The target was the epsilon subunit of the F-type H+-transporting ATPase from Peptostreptococcus. Its site was a surface of strands and loops that mixed aliphatic, aromatic and charged side chains, and the binder was a nanobody.

Target sequence: MFKLKVVTPHKTFYDEIAEMVIFKTIVGDRAILRGHVPIVTGIKEGKLKIKKDGKFMYAEIGNGFVTVDPNSETVIVTERAEWGAEE

Starting nanobody: QVQLVQSGGGLVQAGGSLRLSCAASVRVSDFLVSGWYRQAPGKQRELVADIQSDGSTYYADSGKGRFTISRDNAKNTVYLQMNRLKPEDTAVYYCHAIDRYDLDNEAWGQGTQVTVSS

In silico complex, binder last:
Amino acid sequence: MFKLKVVTPHKTFYDEIAEMVIFKTIVGDRAILRGHVPIVTGIKEGKLKIKKDGKFMYAEIGNGFVTVDPNSETVIVTERAEWGAEE
Amino acid sequence: QVQLVQSGGGLVQAGGSLRLSCAASVRVSDFLVSGWYRQAPGKQRELVADIQSDGSTYYADSGKGRFTISRDNAKNTVYLQMNRLKPEDTAVYYCHAIDRYDLDNEAWGQGTQVTVSS
Repeated sequence: MFKLKVVTPHKTFYDEIAEMVIFKTIVGDRAILRGHVPIVTGIKEGKLKIKKDGKFMYAEIGNGFVTVDPNSETVIVTERAEWGAEE
Repeated sequence: QVQLVQSGGGLVQAGGSLRLSCAASVRVSDFLVSGWYRQAPGKQRELVADIQSDGSTYYADSGKGRFTISRDNAKNTVYLQMNRLKPEDTAVYYCHAIDRYDLDNEAWGQGTQVTVSS
């Protein structure tokens, strides 16, 4: 598990532990799990999937970027975020 | 459930090479992510390398430049080529995958011992 923060210009949308996060990039979907190497990469608007307590939560987010530091702490900065229906 | 069956591994002298194989029960092209972790005695399991659905690869610093992850869609297998092995590479290596069509279930291989003698 790792710390995940999702922020918009107006609020912190998510600030809890996660098991996995899945987002869209210009080259396809990407997953971040604990132990992922540090990266900075762009996020394409679309679905954000957050796994916590063995279950996925789904959000619609705008364009943005993600950073992963050496301790797997993950920050997503996005234009917007709202919770969606589960698939 | 996705099943992952590992092969390869064993004892090798420092400077040698090994190729680890991970055969999957589903198409490896369906994986959102697949990769290799390792665990040395008394240490936490750590990521060694992964390959994402788009083919992008990432390597931990410990193996960067020496290790290569790949997949072979025809053989439904993910490989880790390990070159210029060092004693500190000694660990049990586990393959890992997530099928994009079954995101609730992480799959792990059974583990294979890699031992690098000095």

All structures were computed, and effects on binding were judged by a model rather than measured. Numbering runs sequentially along each chain, not by an antibody scheme, and residues belong to the binder unless assigned to the target. Each trial was built on, and compared with, the best design so far, called the template.

Trial 1 made the CDR2 replacements Q52S, S56L and Y58W. Q52 had hydrogen-bonded to the backbone of target A31, S56 had grazed target R30, and Y58 had no steady partner. The variant ranked worse and could not be placed reliably. Serine may have been too short to keep the backbone bond, although the two bulkier replacements could also have contributed.

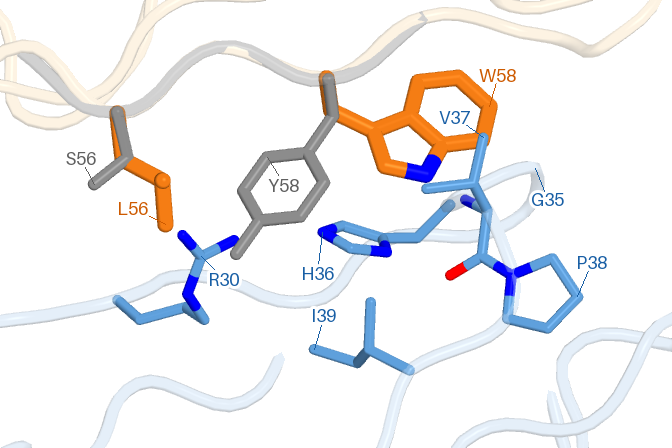
Y58W and S56L are overlaid on the earlier pose near target R30, H36 and I39, with old side chains gray, new ones orange and target residues blue. The close-ups each come from a single predicted structure, whose polar contacts are dashed; a bond that most other predictions lack is treated as absent in the text.

Trial 2 combined L32N, Y59M and L103I. In CDR1, L32 had rested against target I22, D29 and A31; in CDR3, L103 had met target K49. Y59 had made no steady contact. The set was predicted to weaken binding, and no dependable pose emerged. A polar amide at position 32 plausibly suited the nonpolar target I22 less well than leucine did.

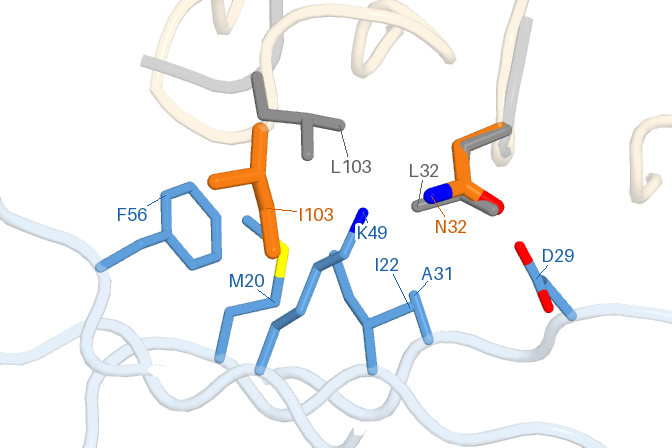
L103I and L32N are overlaid on the earlier pose beside target I22, D29 and K49.

In trial 3, D50T and S53K altered residues without steady partners, while L103P replaced the leucine against target K49. The ranking hardly moved, and the starting design remained the template. P103 formed a backbone hydrogen bond to target K49, T50 brushed target L33, and L32 lost target A31. Small gains and losses may have cancelled.

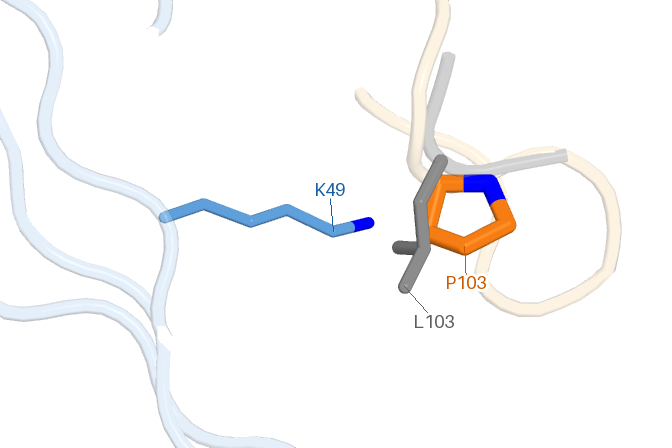
L103P is shown with target K49, the old binder overlaid on the new pose.

Trial 4 introduced D54Q, Y58F and D104Y, all at positions lacking steady contact. The variant ranked better and became the template. In a shifted pose, F58 lay against target R30, H36, V37 and I39, while Q54 lightly touched target V27 to D29. Y104 met target K55 and F56 and hydrogen-bonded to the latter's backbone. Framework Y37 reached target G35, and L47 gained a backbone bond to that glycine and contact with target H36, although L32 lost target A31. Removing the hydroxyl may have let ring 58 settle on a partly nonpolar patch, but no replacement was tested alone.

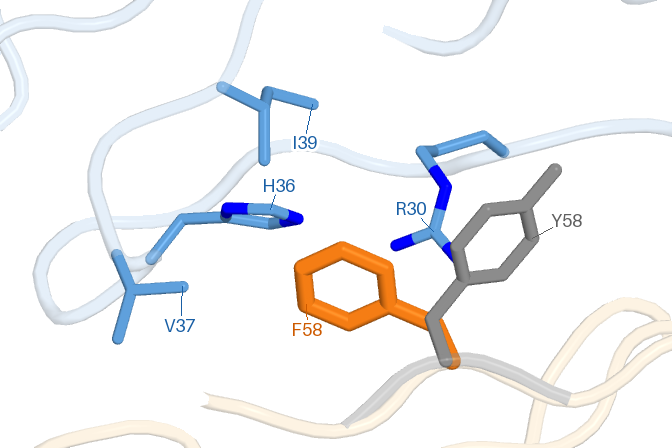
Y58F is shown among target R30, H36, V37 and I39, the old binder overlaid on the new pose.

Trial 5 tested L32R, Y104N and E106W. L32 had contacted target I22 and D29, Y104 had engaged target K55 and F56, and E106 had skimmed target M20, L33 and K51. By the model, this variant was far less likely to bind. Its placement was uncertain, but losing nonpolar surface at positions 32 and 104, or crowding at 106, could have been responsible.

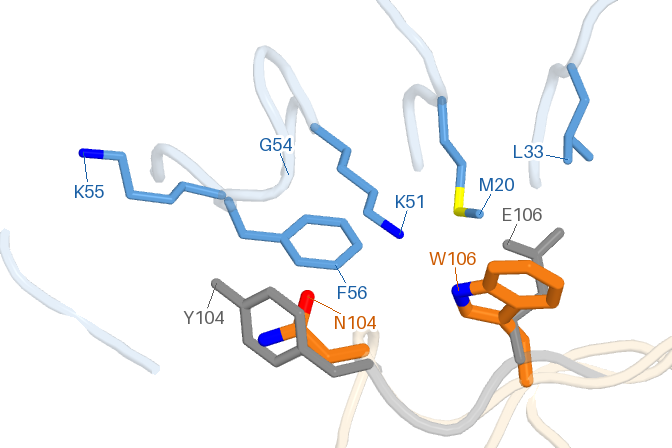
Y104N and E106W are overlaid on the earlier pose near target M20, K51 and F56.

Trial 6 brought Q52N, H96V and L103D. Q52 had only grazed target V27, D29 and R30; H96 had leaned on target L33, and L103 on target I22, K49 and F56. The set was predicted to boost binding greatly, and all three replacements entered the template. N52 hydrogen-bonded to the backbone of target V27 and D29, and Q54 to that of target G28. L47 gained target V37, while Y104 gained target I22 but gave up target K55 and its backbone bond. Since V96 and D103 made little or no contact, a better fit of the shorter amide at 52 was a plausible, though unisolated, explanation.

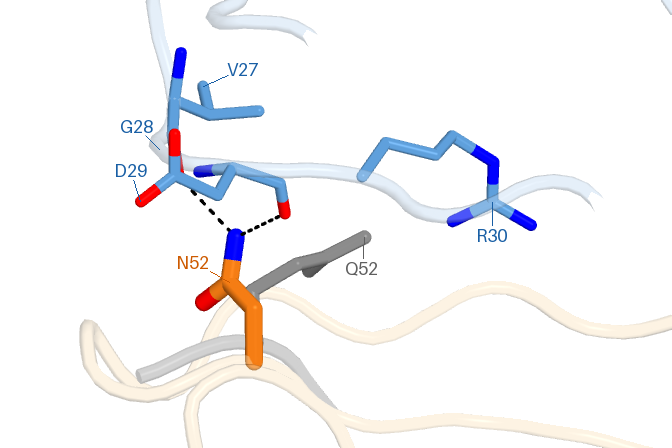
Q52N is shown beside target V27, G28, D29 and R30.

Trial 7 made N52K, Q54D and I98Y. N52 and Q54 had bonded to the target backbone from V27 to D29, and I98 had touched target M20. The variant ranked far worse, with no reliable pose. Lysine could not reproduce an amide's paired donor and acceptor, and aspartate may have been repelled by target D29.

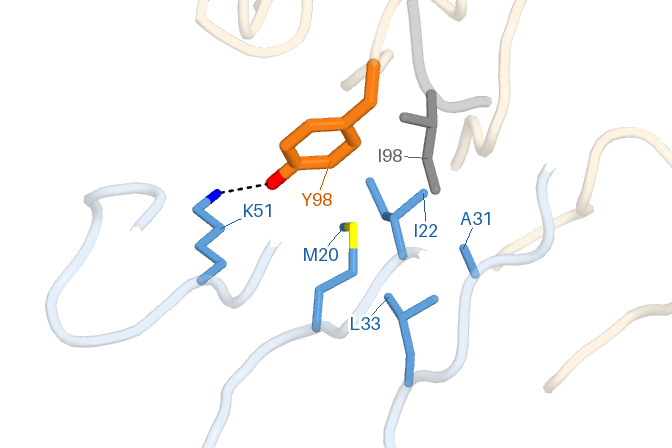
I98Y is shown near target M20, I22 and L33.

Trial 8 combined D50G, S56T and Y104F. In the template, D50 formed a salt bridge with target R30, S56 met target V27, and Y104 lay against target I22, K49 and F56. Predicted binding weakened sharply, and the model settled on no clear arrangement. Removal of the salt bridge was a likely cause, as the other replacements were more conservative.

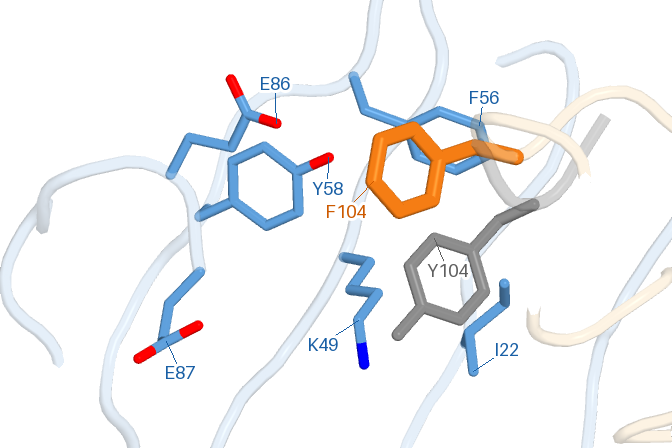
Y104F is overlaid on the earlier pose beside target I22, K49 and F56.

Trial 9 introduced V33P, S56G and F58V. V33 had brushed target D29 to A31, S56 had touched target V27, and F58 had covered the patch of target R30, H36, V37 and I39. The result ranked far worse. Although P33 settled against target A31, V58 retained only target R30, G56 scarcely reached target V27, and framework A60 lost target V37. Valine was probably too small to span the patch.

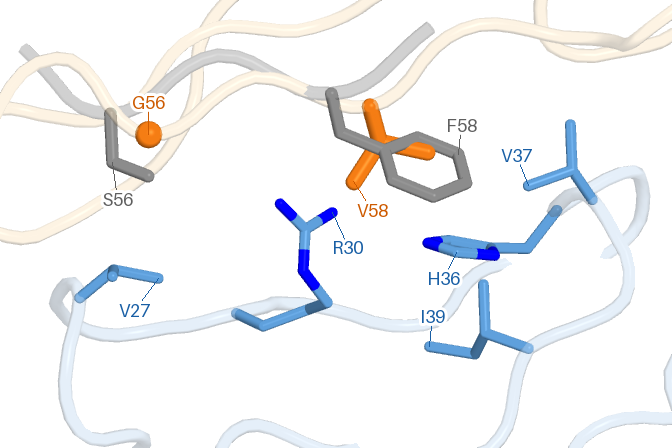
F58V and S56G are shown with target V27, R30, H36, V37 and I39.

Trial 10 tested Q54S, Y104S and N105H. Q54 had bonded to the backbone of target G28, Y104 had contacted target I22, K49 and F56, and N105 had hydrogen-bonded to target K51. Predicted binding was essentially unchanged, so the template stayed. S54 lost the backbone bond, and S104 kept only target F56. H105 preserved the bond to target K51 and, along with D103, gained packing against target F56, perhaps offsetting those losses.

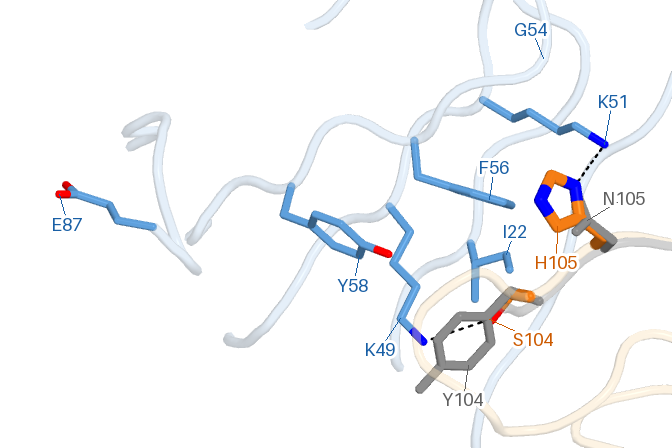
Y104S and N105H are shown near target I22, K49, K51 and F56.

In trial 11, N52W, S56G and F58S replaced the backbone-bonding asparagine, the serine beside target V27 and the ring on the patch around target H36. The model judged the variant much less likely to bind and could not position it with confidence. Tryptophan was probably too bulky for the asparagine's place, while serine offered little to cover the patch.

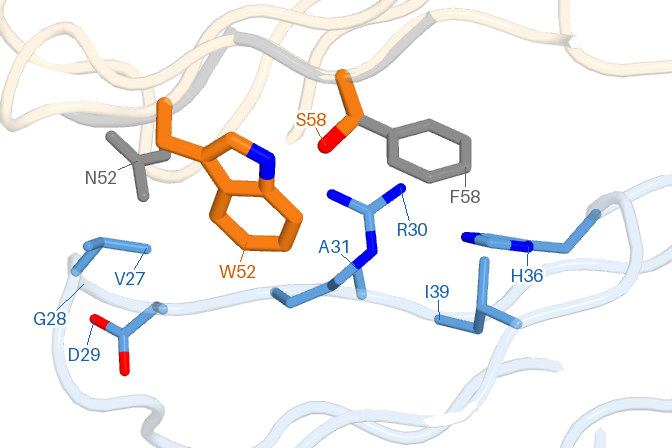
F58S and N52W are overlaid on the earlier pose near target V27, D29, R30 and H36.

Trial 12 made N52T, F58N and E106G. N52 had bonded to target V27 and D29, and F58 had occupied its patch; E106 had lain against target M20 and L33 and formed a salt bridge with target K51. The variant ranked far worse and lacked a trustworthy pose. Hydrogen bonding, nonpolar packing and charge pairing may all have suffered together.

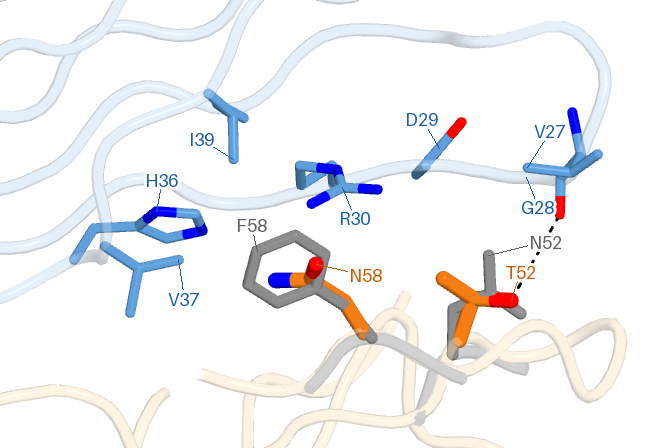
F58N and N52T are shown with target V27, D29, R30, H36 and I39.

Trial 13 combined D50V, F58R and I98V, at residues that had engaged target R30, the patch around target H36, and target M20, respectively. These replacements were predicted to diminish binding severely. The nanobody adopted a different pose, with V50 on target F65, V98 on target V75, and R58 against target V40, T41 and F65. Removing an acid and adding a positive charge near target R30 probably disfavored the former arrangement.

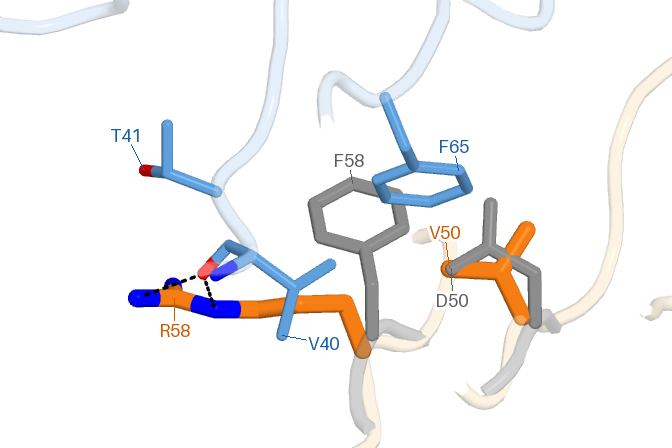
F58R and D50V are shown with target V40, T41 and F65, the old binder overlaid on the new pose.

Trial 14 brought D50Q, F58W and N105H. D50 had paired with target R30, F58 had covered the adjoining patch, and N105 had bonded to target K51. The ranking was far worse, and the pose was unresolved. Because N105H had been tolerated in trial 10, the lost charge or the enlarged ring seemed the likelier cause.

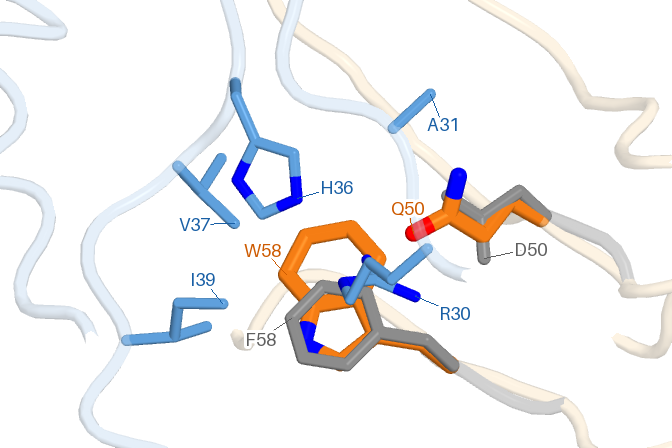
F58W and D50Q are overlaid on the earlier pose beside target R30, H36, V37 and I39.

Trial 15 joined F58W with D50S and I98T, altering the same ring and salt bridge as well as the contact with target M20. This variant was far less likely to bind, by the model, and had no well-defined placement. Tryptophan may have overfilled the patch, but here, as in trial 14, its effect could not be separated from loss of the acid.

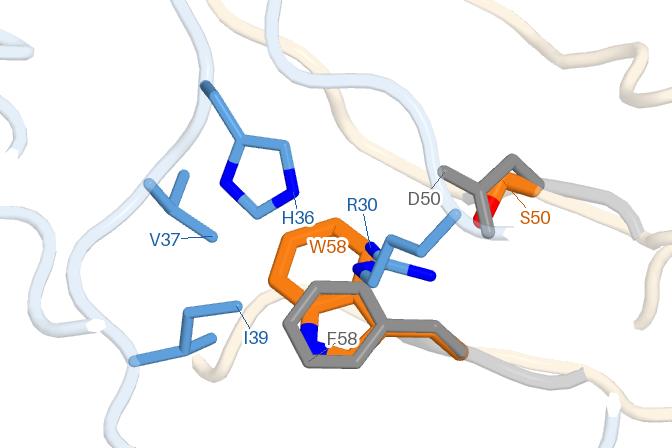
F58W and D50S are overlaid on the earlier pose near target R30, H36, V37 and I39.

Trial 16 tested Q54D, F58Y and Y104D. Q54 had bonded to target G28, F58 had sat on its patch, and Y104 had met target I22, K49 and F56. Predicted binding diminished greatly, without a credible pose. The restored hydroxyl may have fitted the patch poorly, though all three replacements of trial 4 were reversed together, leaving their shares unknown.

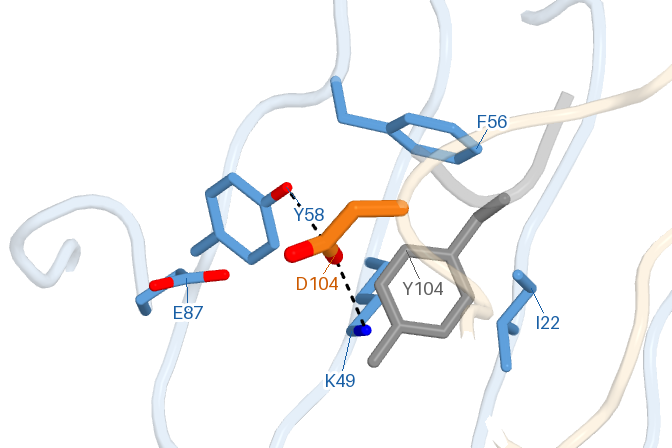
Y104D is shown beside target I22, K49 and F56.

Trial 17 introduced S56L, I98V and E106V. S56 had touched target V27 and I98 target M20, while E106 had contacted target M20 and L33 and paired with target K51. The variant ranked far worse. All three positions kept their packing partners, and Y104 gained a hydrogen bond to target K49. However, target K51 lost both its salt bridge and its bond from N105, suggesting that nonpolar contact could not substitute for polar partners at this lysine.

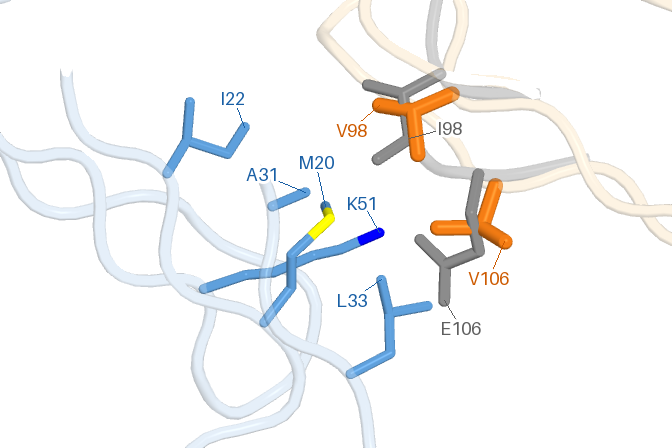
E106V and I98V are shown with target M20, L33 and K51.

Trial 18 made L32F, D50E and F58N. L32 had rested on target I22 and D29, D50 had paired with target R30, and F58 had spanned its patch. The set was predicted to weaken binding greatly. F32 kept the leucine's partners, and E50 preserved the salt bridge while adding a hydrogen bond to target H36. N58, however, only skimmed the patch, and A60 lost target V37, which pointed to the missing ring as the main cost.

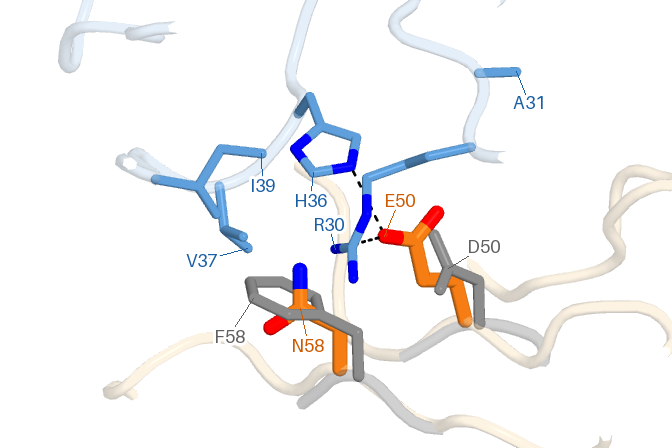
F58N and D50E are shown among target R30, H36, V37 and I39.

The best design was the template from trial 6. It carried Q52N, D54Q, Y58F, H96V, L103D and D104Y, ranked far better than the start, and had a confidently predicted interface.

Final nanobody: QVQLVQSGGGLVQAGGSLRLSCAASVRVSDFLVSGWYRQAPGKQRELVADINSQGSTFYADSGKGRFTISRDNAKNTVYLQMNRLKPEDTAVYYCVAIDRYDDYNEAWGQGTQVTVSS

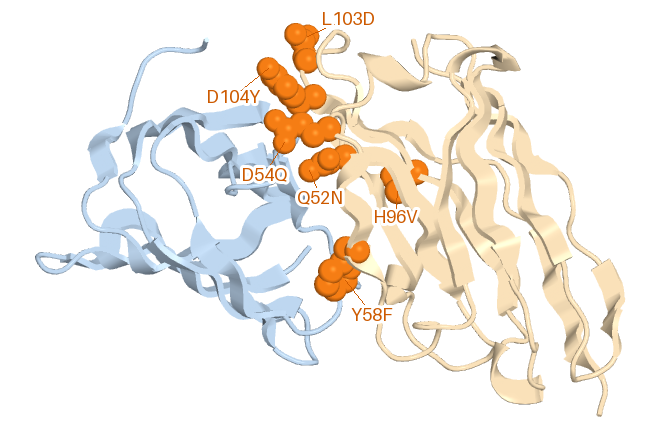
The whole final complex is shown with the target pale blue, the binder pale orange and side chains that differ from the start as orange spheres.

The predictions favored an interface centered on CDR2: phenylalanine at 58 across target R30, H36, V37 and I39, a short amide at 52 for the backbone of target V27 and D29, and an acid at 50 opposite target R30. In CDR3, they favored glutamate at 106 and a hydrogen-bonding residue at 105 for target K51. Nonpolar L32 and I98 covered target I22 and M20, while the unvaried framework residues Y37, R45, L47 and A60 held the target loop from R34 to V37. Positions 54 and 104 appeared more permissive, accepting serine in the company of N105H. Because replacements always came in groups, these preferences remained inferences. The model disfavored sets that put a small, polar, charged or larger residue at 58, displaced asparagine from 52, returned aspartate to 54 or 104, or stripped the final interface of the acids facing target R30 and K51.